A nanobody against V-type ATP synthase subunit F

The target was subunit F of the V-type ATP synthase from Nitrososphaerota, or possibly one domain of it. Its binding site combined hydrophobic strands with neighbouring helices and loops, and included both ends of the chain.

Target sequence: MKIFTVGSKSFVTSFQLAGVPGIISESPQKALEDIKKLTDDSDVGLVLVSDDITESINDELTALRAEKSTLVFALPATGSEKTEVDYRVMLKKILGV

Starting nanobody (VHH): QVQLQESGGGLVQAGGSLRLSCAASGSGVSIRVAGWYRQAPGKQRELVAAIIRGGGTNYANSVKGRFTISRDNAANTVYLQMNSLKPEDTAVYYCNVYTSKSPWGFEKYWGQGTQVTVSS

Modelled complex:
């Protein structure tokens, strides 16, 4: 099973450097569409999203989580000071490396 | 293979508390991501809570402030503390665990489910 990310360019690019594919979504509506596609893909087992994007689509995301078996997990959006290193630390914790 | 043992369900009065446990066993197993889902008869399954290895959590809005997901990494066990239970919380609760035996991939496992019944 694969992990995908959905979020801003910096969020997605940081995970791509660690080998996790993702979709850059610059708006909450685009992000919801991308998450729907990923949760329909049987090869995708986990979708990581930034919580700054998911806050404005909470109701739609709640419905999606009820309908789909793929886990959509919101990670804390970095404040203005979060870096690529912070995302790599989060990924290492999730992967257990 | 990884096996999940769920426990802690049962019958409780409204306003009461229960604590669900989901213990993962197997050679070299490490819980990376875990969640609790619930499904009442005739309703869609819903995500209740999820936790990652680093301690980040996600909750359904319907349970925020009442339920707490936690983990014990040494025991490979995930817990759901359910407080202020309501009849609407009545459901079969399933743990869902993402494990890895290697750095390259996750395997997803489901528990068999445990019944929680909240009487009014």
């Amino acid at each position: 099973m694969k992990i995908f990310t959905v979020g801003s360019k910096s969020f997605v690019t940081s995970f791509q450097l660690a080998g996790v594919p993702g979709i850059i979504s610059e708006s909450p509506q685009k992000a919801l569409e991308d998450i729907k596609k990923l949760t329909d893909d049987s090869d995708v087992g986990l979708v990581l999203v930034s919580d700054d994007i998911t806050e404005s689509i909470n109701d739609e995301l709640t419905a999606l989580r009820a309908e789909k078996s793929t886990l959509v997990f919101a990670l804390p959006a970095t404040g203005s000071e979060k870096t690529e290193v912070d995302y790599r630390v989060m990924l290492k914790k999730i992967l257990g490396v | 293979q990884v096996q999940l043992q769920e426990s802690g369900g049962g019958l409780v009065q409204a306003g009461g508390s229960l604590r669900l446990s989901c213990a993962a066993s197997g050679s070299g197993v490490s819980i990376r991501v875990a969640g609790w889902y619930r499904q009442a008869p005739g309703k869609q399954r819903e995500l209740v809570a999820a936790i990652i290895r680093g301690g980040g959590t996600n909750y359904a809005n319907s349970v925020k402030g009442r339920f707490t997901i936690s983990r014990d990494n040494a025991a490979n066990t995930v817990y759901l503390q359910m407080n202020s239970l309501k009849p609407e919380d009545t459901a079969v609760y399933y743990c869902n665990v993402y494990t890895s035996k290697s750095p390259w991939g996750f395997e997803k496992y489901w528990g068999q489910g445990t019944q929680v019944t909240v009487s009014s």

All structures and binding outcomes described here came from computational prediction, and none was measured. Residues are numbered sequentially along each chain, without an antibody numbering scheme.

Initially, the binder's CDR2 lay against target Leu71, Phe73 and Ile94, while Arg32 of CDR1 met the target's C-terminal segment. CDR3 reached target Met1, Ile3 and Gly45, and the framework touched the stretch from Arg65 to Leu71. Each trial was built on, and compared with, the best design so far, called the working design.

1. R53K+P103L+F106R was predicted to be harmless but no improvement, and was set aside. Binder Arg106 traded the phenylalanine's packing against target Ile3 for a salt bridge to Asp43, and binder Leu103 reached target Met1. Binder Lys53 lost the contact with target Gly96, and hydrogen bonds to the target backbone disappeared elsewhere. Gains and losses may have cancelled.

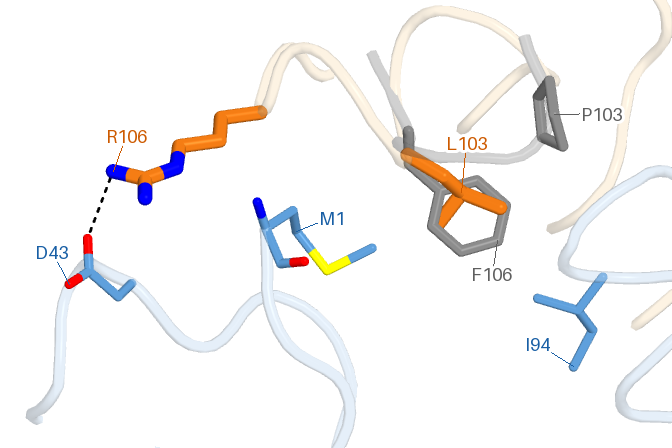
F106R and P103L near target Met1, Asp43 and Ile94, with the old binder laid onto the new pose, old side chains gray, new ones orange and target residues blue. Dashes in these pictures mark polar contacts in a single prediction; only those that persist from model to model count as bonds in the text.

2. V33I+G54D+G56R was predicted to be harmful. Binder Val33 had grazed target Leu46, Leu71 and Ile94, while the two glycines had lightly touched target Lys93 and Phe73. The variant could not be placed reliably, so crowding by the larger side chains was only a possible explanation.

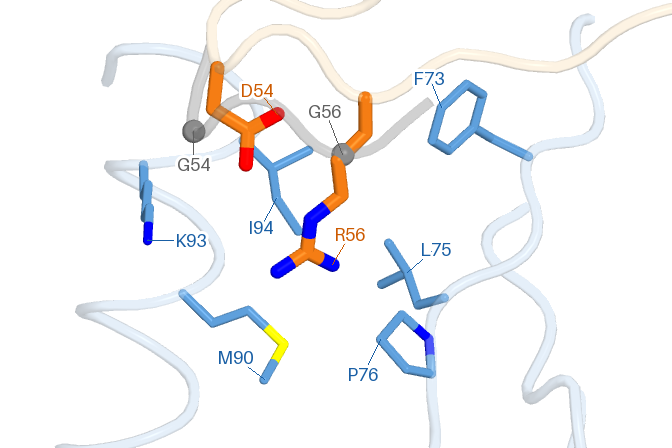
G56R and G54D with target Phe73, Leu75, Met90, Lys93 and Ile94.

3. R53Y+G54D+W104F was predicted to be helpful and became the working design. Where binder Arg53 had merely rested against target Gly96, Tyr53 also covered Leu95 and made main-chain hydrogen bonds with Lys93 and Ile94. Binder Asp54 paired its backbone with that of target Lys93, and Phe104 in CDR3 found target Gly19, where tryptophan had lacked a steady partner. Closer backbone pairing plausibly contributed, although no substitution was isolated.

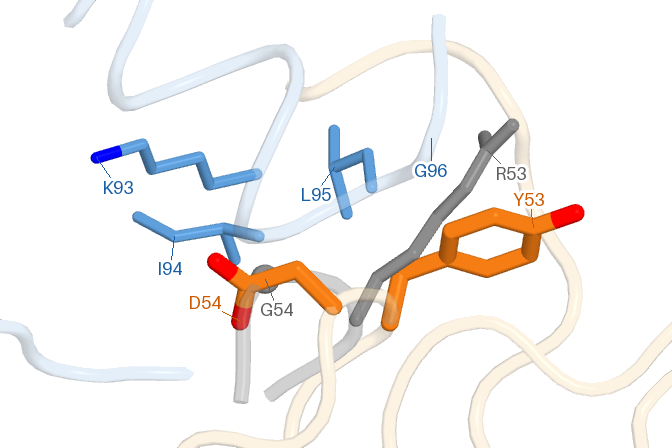
R53Y and G54D beside target Lys93, Ile94, Leu95 and Gly96.

4. The next set, V33L+I52Y+G105D, was predicted to be very harmful. Binder Ile52 had sat against target Phe73 and Ile94, Val33 had bordered the same hydrophobic patch, and Gly105 had brushed target Met1. No dependable pose emerged afterwards. Leucine and tyrosine may have needed more room than the patch allowed.

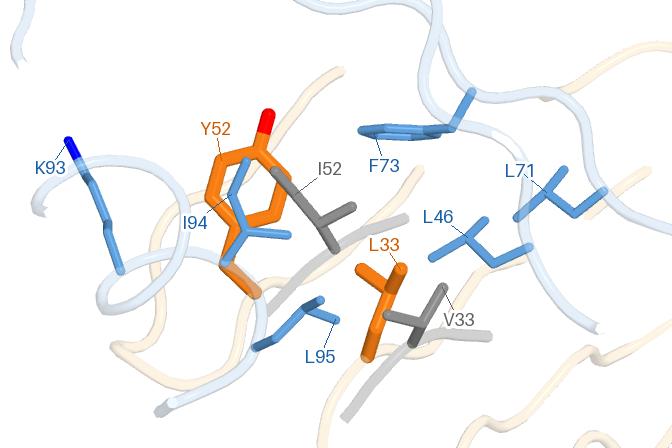
I52Y and V33L with target Leu46, Leu71, Phe73 and Ile94.

5. D54P+G56D+F106N was predicted to be harmful. Binder Phe106 had formed a main-chain hydrogen bond with target Met1 and nestled among Met1, Ile3, Leu46 and Leu95; asparagine kept none of this. Binder Pro54, which lacks a backbone NH and restricts loop shape, lost the bond to target Lys93. The pose shifted, and binder Tyr53 let go of target Ile94 through Gly96. New packing of binder Asp56 against target Leu75 and Met90 apparently did not compensate.

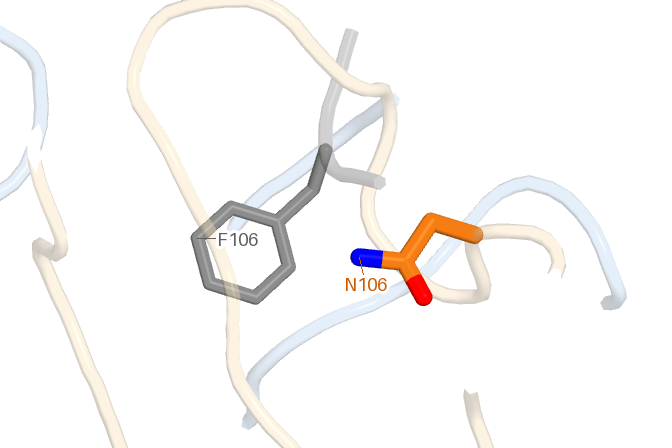
F106N, with the old binder laid onto the new pose and no target residue near enough to draw.

6. I52L+Y98L+G105D, predicted to be helpful, was carried forward. In CDR3, Leu98 gave up the tyrosine's hydrogen bond to the backbone of target Gly45 and settled against Leu46. Binder Val33 now pressed on target Leu46 and Leu71, and binder Leu52 retained target Phe73 and Ile94 as partners. The new aspartate had no steady contact. A closer hydrophobic fit around target Leu46 was a reasonable inference.

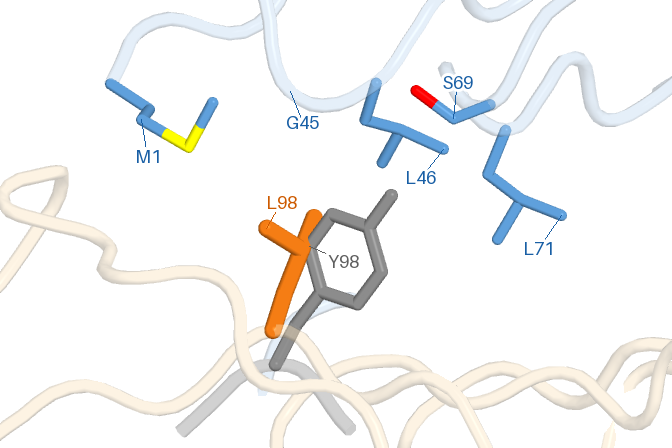
Y98L among target Met1, Gly45, Leu46, Ser69 and Leu71.

7. N58Y+P103Y+F106E was predicted to be strongly harmful. Asn58 in CDR2 had hydrogen-bonded to target Arg65 and the backbone of Ala74, while binder Phe106 had engaged target Met1 and Ile3, and binder Pro103 had only grazed target Val97. The variant had no trustworthy pose. Replacing a compact polar residue with a ring, or putting a carboxylate beside nonpolar side chains, could each have been costly.

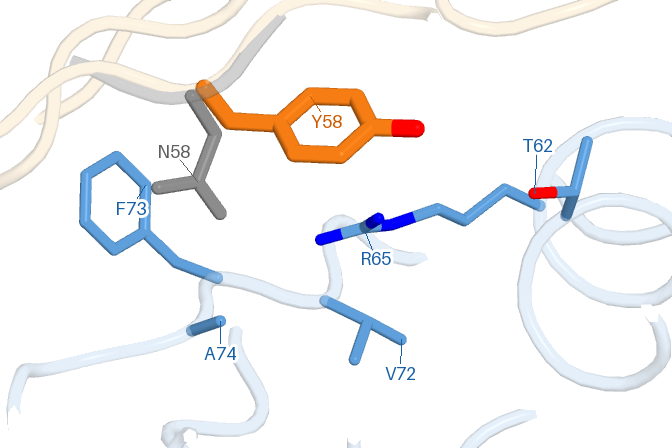
N58Y laid onto the earlier design's pose, near target Thr62, Arg65, Val72, Phe73 and Ala74.

8. For A50T+N96Q+F106I, the predicted effect was very harmful. Binder Thr50 kept the alanine's contact with target Phe73 but lost Leu71, and binder Asn58 lost its hydrogen bond to target Arg65. Yet binder Gln96 gained a bond to the backbone of target Ser69, and binder Ile106 spread across target Met1, Lys2, Ile3 and Gly45. Disturbance around CDR2 may have outweighed these additions.

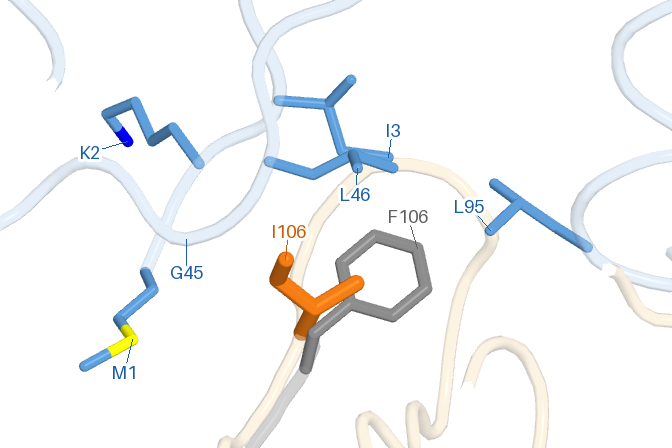
F106I with target Met1, Lys2, Ile3, Gly45 and Leu46.

9. S30R+S100L+F106L was predicted to be helpful and was adopted. Binder Leu106 preserved the main-chain bond to target Met1 and extended its packing from Ile3 to Met1, Gly45 and Leu46. Binder Asp105 also bonded to the backbone of target Met1. Binder Leu100 only brushed target Leu95 and Val97, and Arg30 in CDR1 had no steady partner. Leucine seemed to suit this nonpolar corner, but differing companion substitutions prevented a direct comparison with isoleucine.

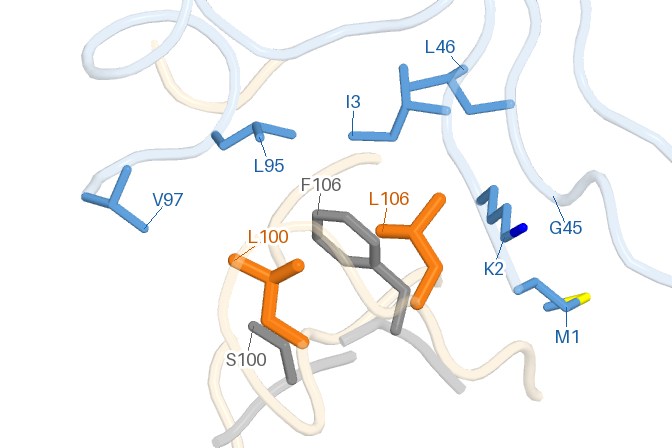
F106L and S100L with target Met1, Ile3, Gly45, Leu46, Leu95 and Val97.

10. N58F+D105M+L106W was predicted to be severely harmful. All three original residues had made hydrogen bonds: binder Asn58 with target Arg65 and Ala74, and the CDR3 pair with target Met1. The variant found no reliable placement. As in trial 7, a ring at binder position 58 was a suspect, though tryptophan might also have overfilled the leucine's space.

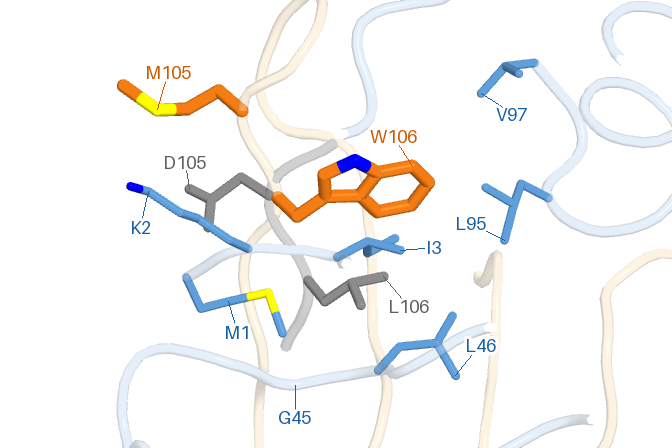
L106W and D105M with target Met1, Lys2, Ile3, Gly45 and Leu46.

11. R30S+Y53R+D105Y, which restored two starting residues, was predicted to be very harmful. The contacts did not readily explain this. Binder Arg53 kept the tyrosine's partners and added a bond to the backbone of target Lys92, binder Tyr105 added packing against target Met1 and Lys2, and position 30 still had no steady contact. Elsewhere, binder Leu98 and Leu106 drew away from target Leu46 and Gly45, respectively.

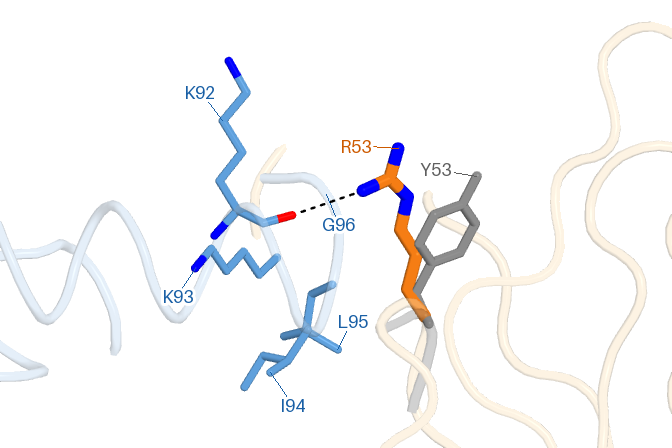
Y53R beside target Lys92, Lys93, Ile94, Leu95 and Gly96.

12. The pair T57N+F104L was predicted to be helpful and entered the working design. Binder Phe104 had by then lain against target Val20 and Leu95; leucine instead covered Gly19 and Val20, and binder Val33 regained target Leu46. Binder Asn57, like the threonine, merely grazed target Phe73. The contacts hinted at a better aliphatic fit at position 104, without separating the two substitutions.

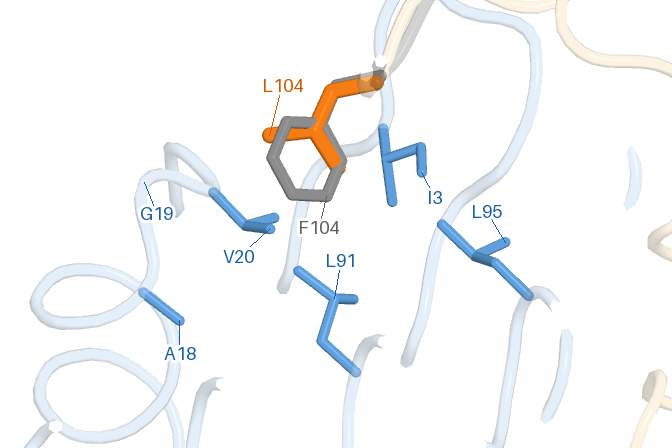
F104L near target Ala18, Gly19, Val20, Leu91 and Leu95.

13. R32M+V33F+L104V was predicted to be highly harmful. Binder Met32 still touched target Leu95 and Gly96, but its side chain could not replace the arginine's hydrogen bonds to their backbone. Binder Phe33 kept target Leu46 and lost Leu71. The shorter Val104 left target Gly19 and Val20 for faint contact with Met1 and Lys2. Any of these losses could have mattered.

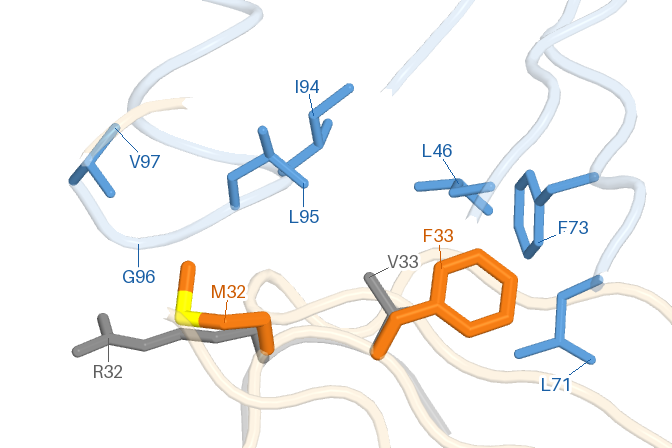
V33F and R32M with target Leu46, Leu71, Phe73, Leu95 and Gly96.

14. A50R+I51Q+L104S was likewise predicted to be very harmful. Binder Arg50 lay against target Leu71 instead of Phe73, bringing a long, charged side chain to a hydrophobic surface. Binder Gln51 lost a faint contact with target Phe73, and the small, polar Ser104 abandoned target Gly19 and Val20. Poorer nonpolar packing in both loops was a likely cause.

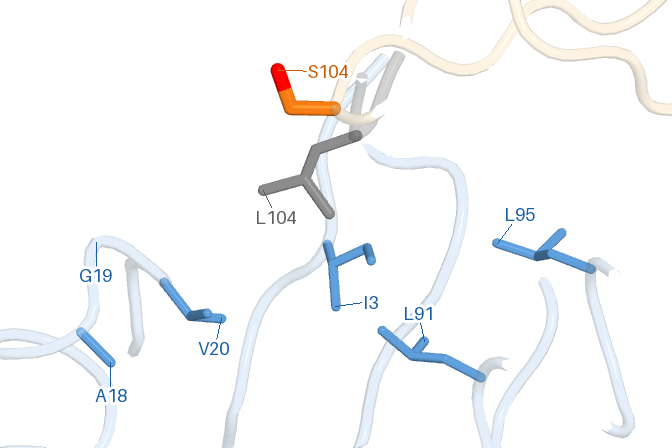
L104S near target Ala18, Gly19, Val20, Leu91 and Leu95.

15. Y59R alone was predicted to be helpful and was kept. In CDR2, Tyr59 had made no steady contact, and arginine only just reached target Thr62. Binder Tyr53 gained packing against target Ile94, while binder Asp54 lost its main-chain bond to target Lys93. The benefit belonged to this substitution, but such small rearrangements left its mechanism unclear.

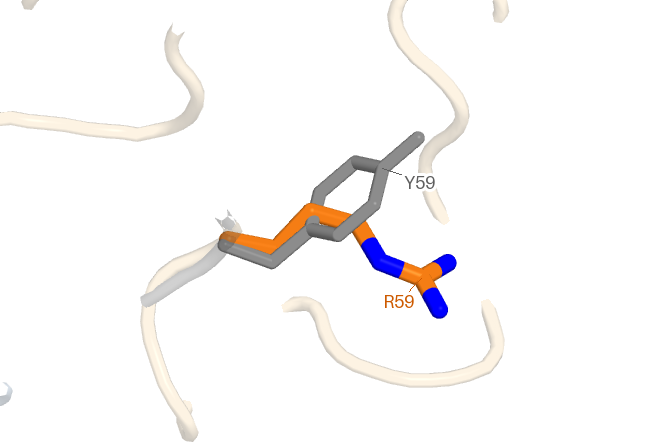
Y59R, with the old binder laid onto the new pose and no target residue within drawing range.

16. R32K+L52F+G56T was predicted to be strongly harmful. Binder Lys32 maintained the bonds to the backbone of target Leu95 and Gly96. Binder Phe52 reached beyond target Phe73 and Ile94 to Leu46 and Leu48, and binder Thr56 leaned on target Phe73. However, binder Val33 lost target Leu46 and Phe73, and framework Tyr37 lost its bond to the backbone of target Lys68. The added bulk may have gained its contacts at other residues' expense.

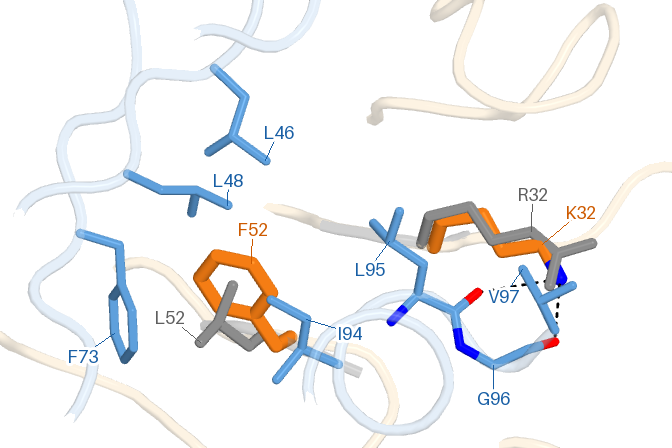
L52F and R32K with target Leu46, Leu48, Phe73, Ile94, Leu95 and Gly96.

17. The reversion D105G was predicted to be harmless, with no clear gain, and the working design stood. Glycine lost the aspartate's hydrogen bond to the backbone of target Met1, leaving only a light touch. That bond therefore seemed dispensable, which suggested that the benefit in trial 6 had come mainly from the other two substitutions.

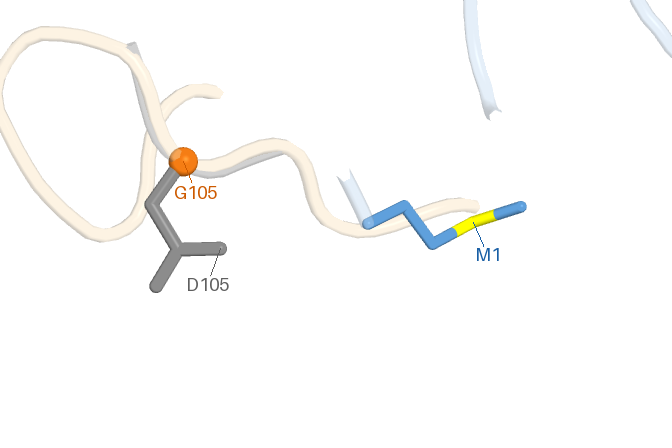
D105G beside target Met1.

The best design was the one reached in trial 15, predicted to bind far better than the start and modelled with a confident interface. It carried S30R+I52L+R53Y+G54D+T57N+Y59R+Y98L+S100L+W104L+G105D+F106L.

Final sequence: QVQLQESGGGLVQAGGSLRLSCAASGSGVRIRVAGWYRQAPGKQRELVAAILYDGGNNRANSVKGRFTISRDNAANTVYLQMNSLKPEDTAVYYCNVLTLKSPLDLEKYWGQGTQVTVSS

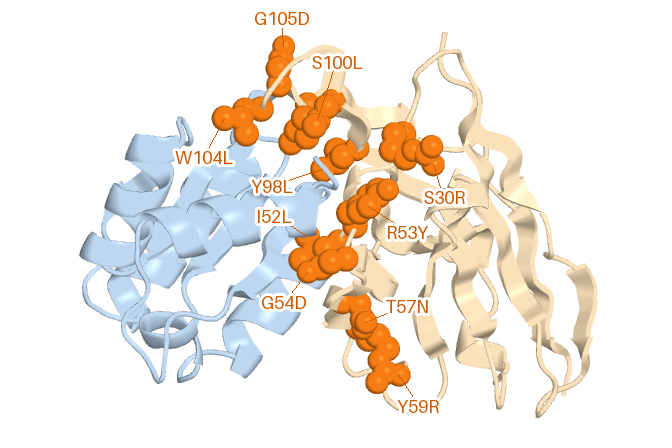
The whole final complex, with the target pale blue, the binder pale orange and side chains that differ from the start as orange spheres.

The predictions favored small or medium nonpolar side chains over target Leu46, Leu71, Phe73 and Ile94, supplied by binder Val33, Ala50, Leu52 and Leu98. In CDR3 they also favored leucine at 104, against target Gly19 and Val20, and at 106, against target Met1, Ile3 and Gly45.

Around this core, they favored hydrogen bonds to the target's backbone. Binder Arg32 and the main chain of Tyr53 held the C-terminal segment, with the tyrosine and Asp54 packed alongside it. The compact, polar Asn58 bonded to target Val72, while binder Tyr37 and Lys108 engaged the loop containing target Ser69. Arginine was preferred to tyrosine at binder position 59, and position 105 accepted either aspartate or glycine.

The predictions argued against enlarging binder positions 33, 50 or 56, placing rings at 52 or 58, replacing Arg32, or shrinking 104 below leucine. These cautions rested on combined substitutions and were therefore tendencies. Added contacts alone were a poor guide, since several variants made new ones, disturbed existing packing and were predicted to bind much less well.